# Mutating a nanobody against FlgN

The target is the flagellar biosynthesis protein FlgN from Neptuniibacter.

Target sequence: MTEQQLTELNTLLEQGILLLESLNSIYDKELEALSSKDLDRLSDTTQEKMALLNRFHDFTLERVELLKSFGYNTEIGDYGLPDAVEENPSQRVTAEHYVVIKQHLKELQQKNKRNEQAIHRSQQNVTQLLAIVRGHKKQDQLYNKAGSSGLYKAQNRIGKA

Starting nanobody, the binder (numbered sequentially, as is the target): QVQLVETGGGLVQAGGSLRLSCAASGRFFVLFIMAWFRQAPGTEREFVALIDGNGRTIYADSVKGRFVISRDNDKNMAYLQMNSLKSEDTAIYYCGAREGMLLRGYTNPDKYDYWGQGTQVTVSS

The two are predicted to dock like this:
């Protein structure tokens, strides 16, 4: 790979790193929106996340097309230098960029899983809260028919009535 | 969606200076390549300078050493400092923004997705 080709590749990879930094930041904003239960913030953050993910998909295609124009075949997601090691400062920069890209991708995968778990926890809390309220209303009706107040707790029910 | 608004144009004597500003609206400004083009009457839109989100710059040969492009990602602003102005620099100056990450074709106006309305720069002899 020539010095000029490496310069062009490094410029593209540096733009990709900015994109991955923005994605990492948006996943943190998503967690914040989930924690604050601000549905408008969550909706806005999700739209931003989807836009950034589409831009990242475009980056993956642009990288493959650029390398193909240099005469190198590569796969989407194969982040590494195609040639043997030479003492070339531009090749060292490229290798470092690929390390950073792979690190960001691993972090994004971890943050995506973290945020999915936070979503599931929020769904479970709402489901548990609705079950308590619905059980409280039923228990309250039965309690009031028996002439006592409908005070409810986590309860040991016979037959779960 | 991005809106671009240029300011700072005007009339200036040859050898003088002007600073053009481009205010961008919208999200993810750091991900755009920002550029200045210019157009004199009866000519095609001509590349002047660009700056990417990392601050990498490219200049047309006709302006190297006289013009300086810069950006402020926190304020969503791009700037063109024009020094040692010549009568040949008289044109409408346009701010453009490009979503693509490859710099190939950077002198081609058709590669830019968003444009401002332009600001007139007139250099008198």
């Amino acid at each position: 790979m020539t010095e000029q080709q490496l310069t062009e590749l490094n410029t593209l990879l540096e733009q990709g790193i900015l994109l991955l930094e923005s994605l990492n930041s948006i996943y943190d904003k998503e967690l914040e929106a989930l924690s604050s239960k601000d549905l408008d913030r969550l909706s806005d953050t999700t739209q931003e996340k989807m836009a950034l993910l589409n831009r990242f998909h475009d980056f993956t295609l642009e990288r493959v097309e650029l390398l193909k124009s240099f005469g190198y075949n590569t796969e989407i997601g194969d982040y590494g230098l195609p040639d043997a090691v030479e003492e070339n400062p531009s090749q060292r920069v490229t290798a470092e960029h690929y390390v950073v890209i792979k690190q960001h991708l691993k972090e994004l995968q971890q943050k995506n899983k973290r945020n999915e778990q936070a979503i599931h926890r929020s769904q479970q809390n709402v489901t548990q809260l609705l079950a308590i309220v619905r059980g409280h209303k039923k228990q309250d009706q039965l309690y009031n028919k028996a002439g006592s107040s409908g005070l409810y707790k986590a309860q040991n029910r016979i037959g779960k009535a | 969606q991005v809106q671009l608004v240029e300011t700072g144009g005007g009339l200036v004597q040859a050898g003088g200076s002007l600073r053009l500003s481009c205010a961008a609206s919208g999200r993810f400004f750091v991900l755009f390549i920002m550029a200045w083009f210019r157009q004199a009457p009866g000519t095609e839109r001509e590349f002047v300078a660009l700056i990417d989100g990392n601050g990498r710059t490219i200049y047309a040969d006709s302006v190297k050493g006289r013009f300086v492009i810069s950006r402020d990602n926190d304020k969503n602003m791009a700037y063109l400092q024009m020094n040692s102005l010549k009568s040949e620099d008289t044109a409408i100056y346009y701010c453009g923004a490009r979503e693509g990450m490859l710099l190939r074709g950077y002198t081609n106006p058709d590669k830019y997705d968003y444009w401002g309305q332009g600001t007139q720069v007139t250099v008198s002899s």

All structures and outcomes here are computed predictions, untested by experiment.

## 1. M101T

Q: Does M101T in the binder's CDR3 improve, impair or maintain binding?

A: It likely impairs binding severely. M101 lies against target L12, Q15, L19 and F59, and its backbone hydrogen-bonds to target E62. The variant has no reliable pose, perhaps because short, polar threonine covers too little surface. The starting design remains the running best.

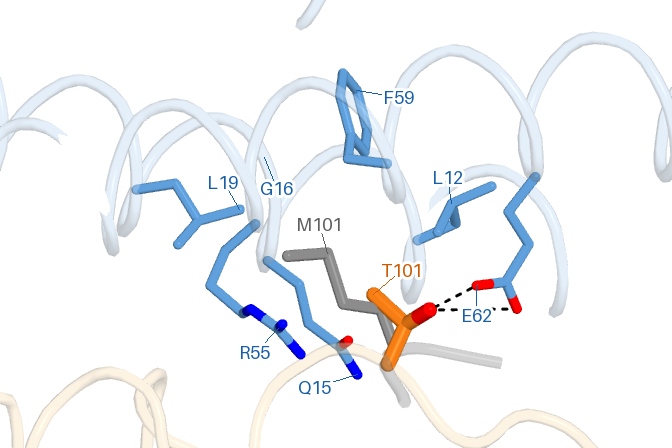
M101T near target L12, Q15, L19 and F59, with the old side chain gray, the new one orange and target residues blue. The close-ups each come from a single predicted structure, whose polar contacts are dashed; some don't hold up in repeat predictions, and the text doesn't count them.

## 2. L103F

Q: Does L103F in CDR3 tend to help or spoil binding?

A: It is predicted to spoil it badly. L103 rests on target T11, whereas the variant cannot be placed confidently. Both side chains are hydrophobic, so the ring's shape may be awkward among these particular neighbours.

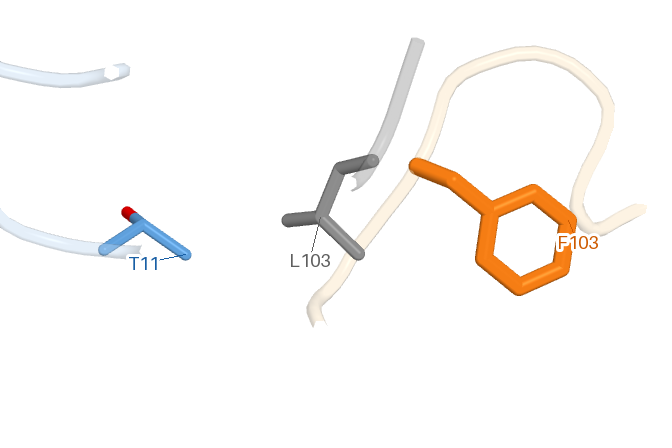
L103F beside target T11.

## 3. V30Y

Q: Imagine the running best with only V30Y, in CDR1. How would its affinity compare?

A: Predicted affinity is much lower. V30 touches target L18, and with tyrosine no dependable pose emerges. A large ring may not fit where compact valine sits.

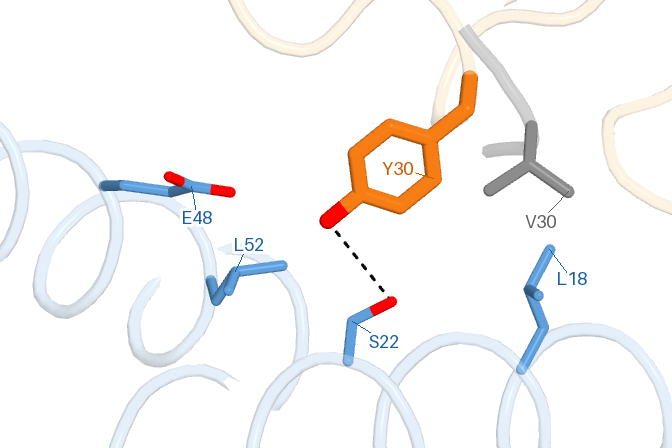
V30Y with target L18, S22, E48 and L52.

## 4. F28E/R56Q/M101H

Q: What is your estimate for F28E/R56Q/M101H, one mutation in each CDR?

A: Binding is likely much weaker. F28 contacts target E48 and L52, R56 hydrogen-bonds to target T11, and M101 covers a largely hydrophobic patch. The variant's placement is uncertain. A glutamate near target E48 could be repelled, but no single mutation can be blamed.

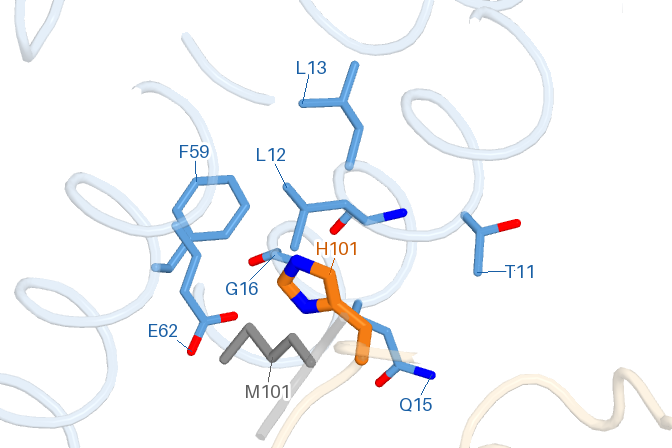
M101H near target L12, Q15 and F59, with the variant laid onto the earlier design's pose.

## 5. F28Y/G53Y/L103F

Q: Would F28Y/G53Y/L103F tend to strengthen or weaken binding?

A: It weakens predicted binding sharply. G53 in CDR2 only grazes target Q15 and L18, while F28 and L103 rest on the target. All gain bulk, and no convincing pose results. Crowding is plausible, though L103F alone already fares as poorly.

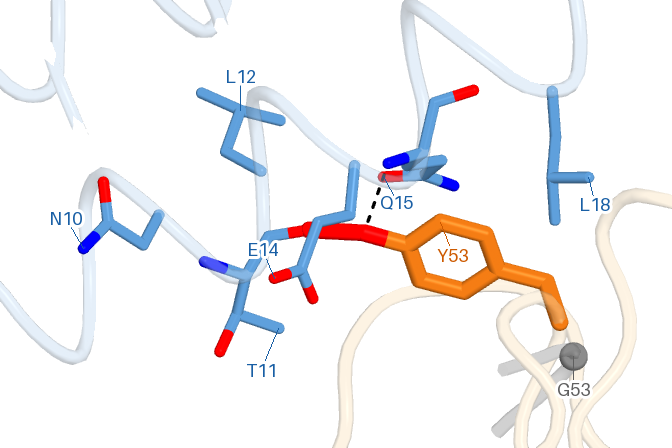
G53Y with target E14, Q15 and L18.

## 6. D52N

Q: Suppose the only mutation is D52N, in CDR2. Where does affinity land?

A: Predicted affinity is roughly unchanged. D52 hydrogen-bonds to target Q15, whereas neutral N52 merely brushes target T11, E14 and Q15. Binder L31 moves its backbone hydrogen bond from target R55 to Q15, and binder R56 gains a salt bridge to target E14. These exchanges may cancel out, and the running best stays.

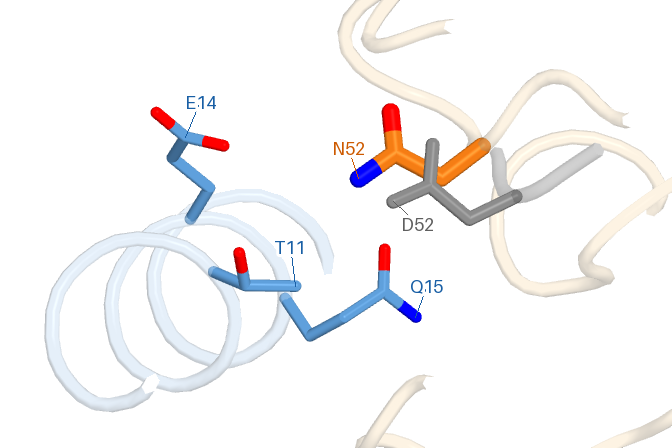
D52N with target T11, E14 and Q15.

## 7. R104W

Q: Estimate the effect of R104W, in CDR3, on binding.

A: It likely impairs binding. R104 forms a salt bridge with target E8 and a hydrogen bond with target S69. The tryptophan variant lacks a trustworthy pose, plausibly because an uncharged ring cannot replace arginine's pairing with glutamate.

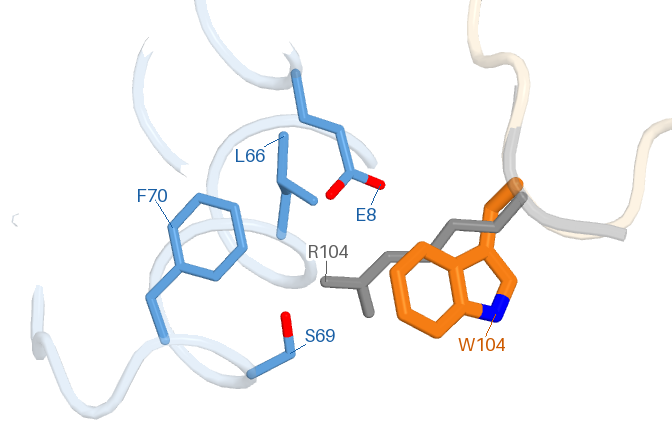
R104W near target E8 and S69, with the variant laid onto the earlier design's pose.

## 8. D52M/G100R/L103F

Q: Does D52M/G100R/L103F tend to improve or spoil binding?

A: It is predicted to improve it, and becomes the running best. M52 trades a hydrogen bond to target Q15 for packing against target T11 and Q15. G100 hardly reaches target E62, but R100 forms a salt bridge with it. F103 makes no lasting contact. Binder N54 and R56 also gain polar bonds to target E14.

Charge pairing may help, but the credit cannot be divided. L103F, harmful alone, is tolerated in this company.

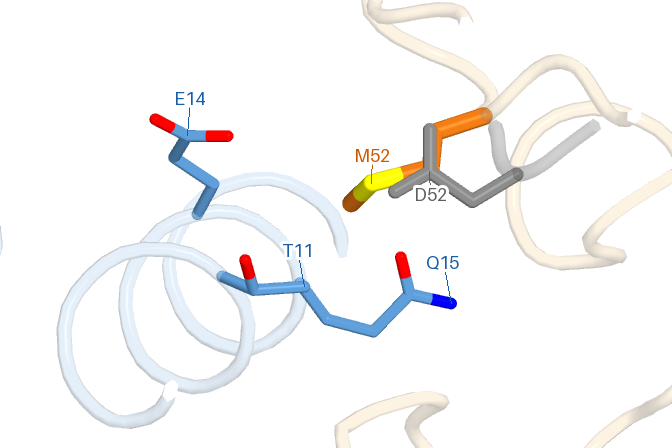
D52M with target T11, E14 and Q15.

## 9. R100F/F103S/R104K

Q: Picture the running best with R100F/F103S/R104K, all in CDR3. How does its affinity compare?

A: Modelled affinity is far lower. R100 and R104 pair with target E62 and E8, and the variant has no settled pose. Phenylalanine removes a charge, lysine keeps one with different geometry, and serine removes a ring. Any could contribute.

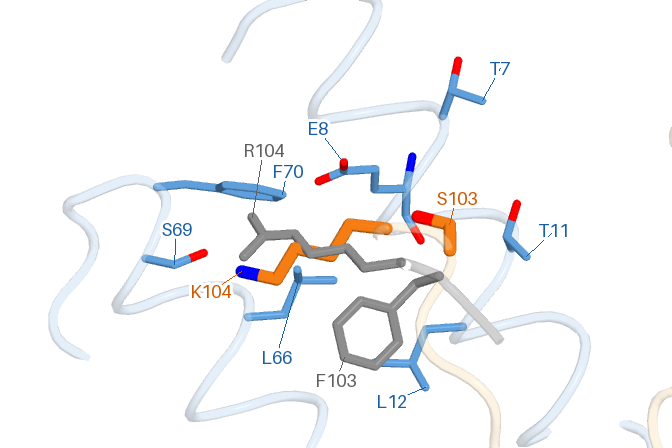
R104K and F103S near target T7, E8, T11 and S69.

## 10. N54W/M101Y/R104F

Q: Will N54W/M101Y/R104F improve, impair or maintain binding?

A: It likely impairs it greatly. N54 in CDR2 hydrogen-bonds to target E14 and touches L18, M101 contacts target Q15, L19 and F59, and R104 pairs with target E8. With aromatics at these positions, the pose is unresolved. Lost polar bonds may matter, but the effects are inseparable.

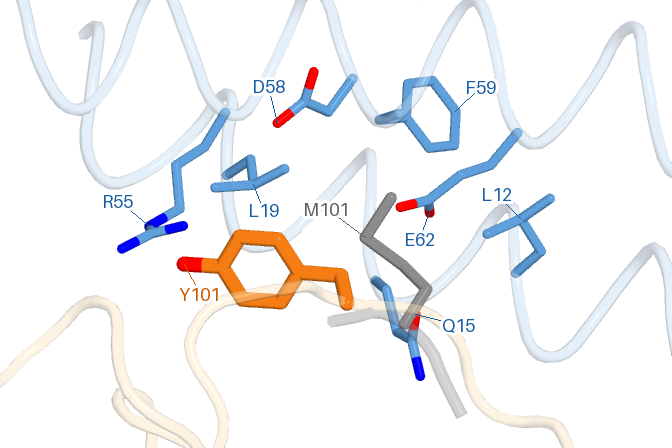
M101Y with target Q15, L19 and F59.

## 11. L102A

Q: Can you tell whether L102A, in CDR3, helps or hurts binding?

A: It is predicted to help, and is carried forward. L102 has no persistent target contact in the running best, while A102 hydrogen-bonds through its backbone to target E62. Binder F103 gains contact with target E8, though binder E99 loses packing against target R55. Trimming an idle side chain may let the loop settle closer.

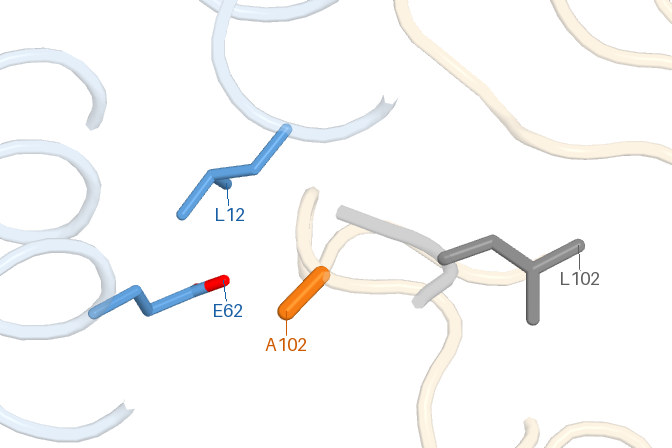
L102A with target L12 and E62.

## 12. F103R

Q: Imagine adding only F103R. What happens to affinity?

A: Predicted affinity falls. F103 now lies against target E8 and T11. R103 instead contacts target L66 and forms a salt bridge with E62, while binder R100 loses its packing on target E62 and its bridge to E65. The arginines may compete for the same acidic patch, so a new salt bridge need not be a gain.

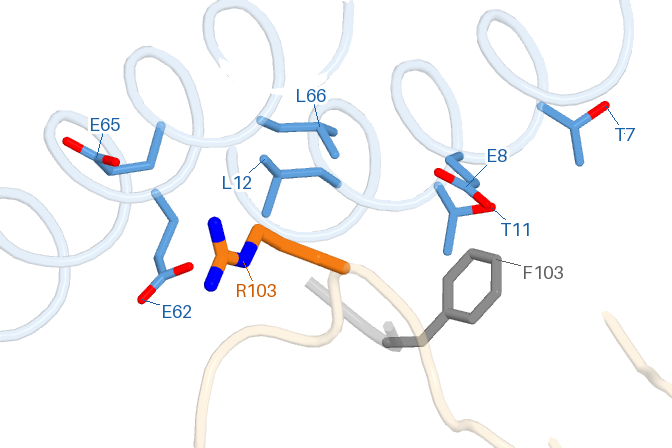
F103R with target E8, T11, E62 and L66.

## 13. M101W

Q: How do you expect M101W to affect binding?

A: It likely improves binding greatly, and joins the running best. M101 contacts target Q15, L19 and F59, with a backbone hydrogen bond to E62. W101 instead lies against target T11 and Q15 and hydrogen-bonds to T11. Binder F103 gains packing on target T7, and binder R104 on target E8.

Tryptophan offers a broad face and a hydrogen-bond donor, which may suit this polar stretch of helix. Histidine and tyrosine are smaller and appear only alongside other mutations, so their results do not rule out a ring here.

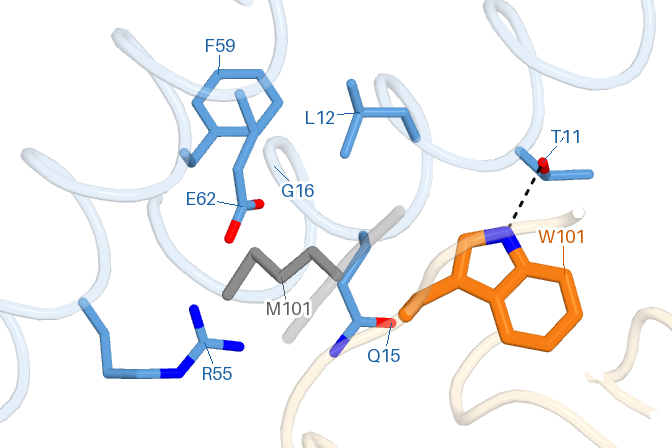
M101W with target T11, Q15, F59 and E62.

## 14. R27F

Q: Is R27F, in CDR1, apt to improve or spoil binding?

A: It is predicted to spoil it severely. R27 lies against target E48 and forms a salt bridge with it, while F27 finds no stable partner. Binder W101 also loses its hydrogen bond to target T11. The charge pair may anchor this edge and steady distant contacts.

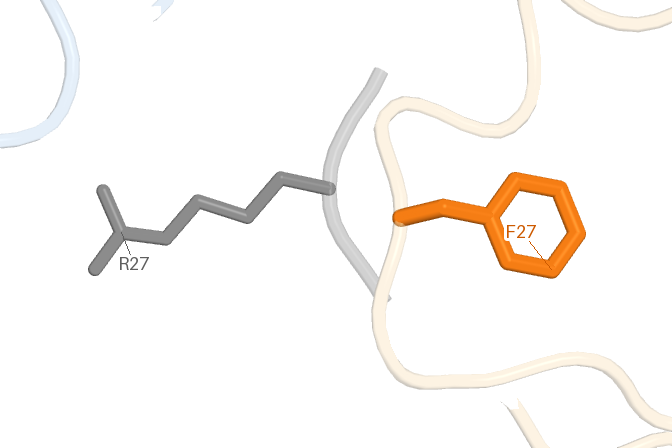
R27F, with the old binder laid onto the new pose and no target residue near enough to draw.

## 15. L31M

Q: If a variant differs only by L31M, in CDR1, how does its affinity compare?

A: Computed affinity is much lower. Like L31, M31 contacts target L18 and L19 and hydrogen-bonds through its backbone to Q15, so its own contacts do not explain the drop. Elsewhere, binder R27 loses target E48 and binder N54 loses target L18. Leucine's branched shape may help hold these loops in place.

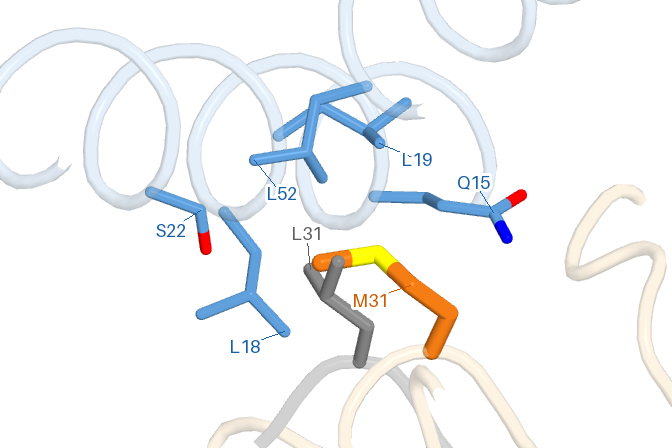
L31M with target Q15, L18 and L19.

## 16. G53F

Q: Estimate whether G53F, in CDR2, improves, impairs or maintains binding.

A: It likely impairs it heavily. G53 only skims target L18, and the variant cannot be positioned with confidence. As with the variant containing G53Y, a ring may lack room, or the loop may need glycine's backbone freedom.

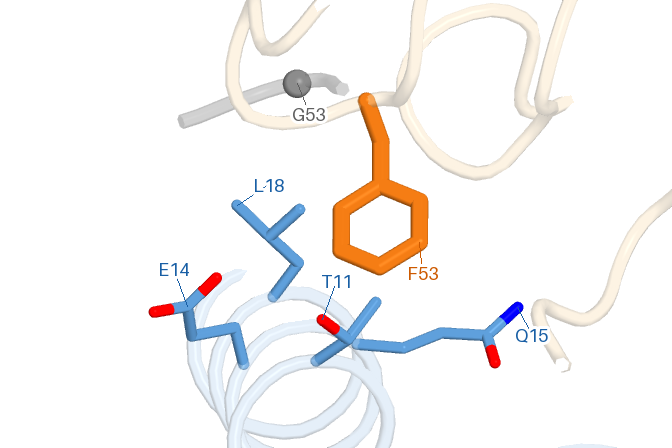
G53F with target E14, Q15 and L18.

## 17. V30Y

Q: On the current running best, does V30Y tend to help or spoil binding?

A: It is predicted to spoil it badly again. V30 lightly touches target L18 and S22. Y30 hydrogen-bonds to target E48, but the pose shifts: binder R27 loses its salt bridge to E48, and binder F28 leaves target L52. Fitting the ring seems to cost more than its hydrogen bond returns.

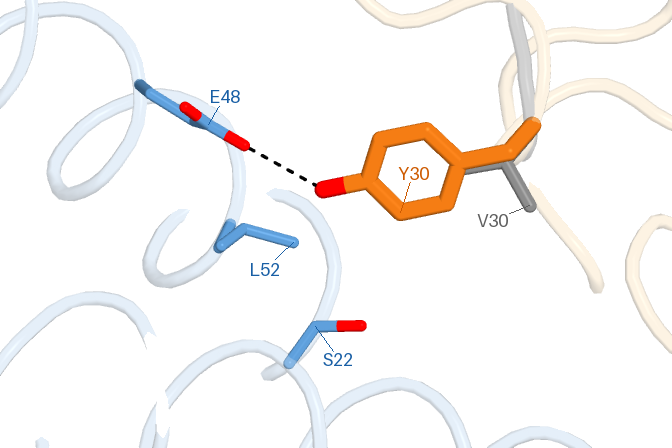
V30Y near target S22, E48 and L52, with the old binder laid onto the new pose.

## 18. L31N

Q: Imagine the running best with just L31N. How would its affinity compare?

A: Predicted affinity is far lower. N31 keeps the backbone hydrogen bond to target Q15 and the contact with L19, and adds a hydrogen bond to S22, but loses L18. Together with L31M, this suggests that the site favors both leucine's hydrophobicity and its shape.

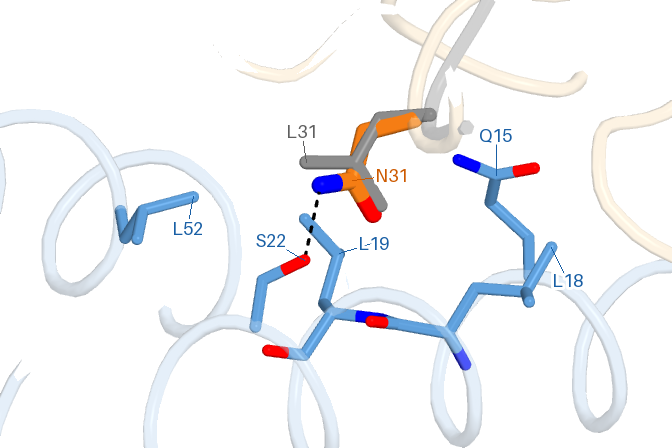
L31N with target Q15, L18, L19 and S22.

## What this target wants from a binder

The best design overall carries D52M/G100R/M101W/L102A/L103F. It has a confidently modelled interface and is predicted to bind far better than the start.

Final sequence: QVQLVETGGGLVQAGGSLRLSCAASGRFFVLFIMAWFRQAPGTEREFVALIMGNGRTIYADSVKGRFVISRDNDKNMAYLQMNSLKSEDTAIYYCGARERWAFRGYTNPDKYDYWGQGTQVTVSS

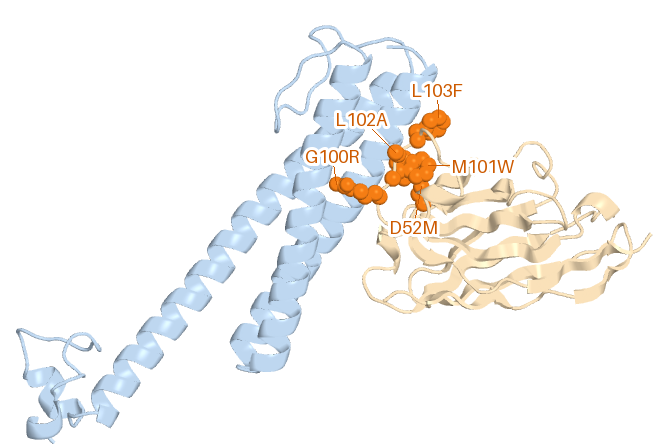
The final complex, with the target pale blue, the binder pale orange and side chains that differ from the start as orange spheres.

The predictions favor arginines facing the target's acidic residues: binder R27 with target E48, R56 with E14, R100 with D58 and E62, and R104 with E8. Single mutations support this at positions 27 and 104, while the evidence at 56 and 100 comes from contacts and combined mutations.

Between these charges, they favor well-fitted bulky or hydrophobic side chains. Binder W101 on target T11 and Q15 gives the largest predicted gain, and binder L31 suits target L18 and L19. Binder F28 covers target E48 and L52, M52 meets target T11, and F103 lies on target T7 and E8, though its value depends on the surrounding mutations. Binder N54 and the backbone of E99 add hydrogen bonds to target E14 and R55, respectively.

The predictions also favor small residues at binder positions 30, 53 and 102. They argue against rings at 30 and 53, aromatics replacing R27 or R104, threonine at 101, arginine at 103, and methionine or asparagine at 31.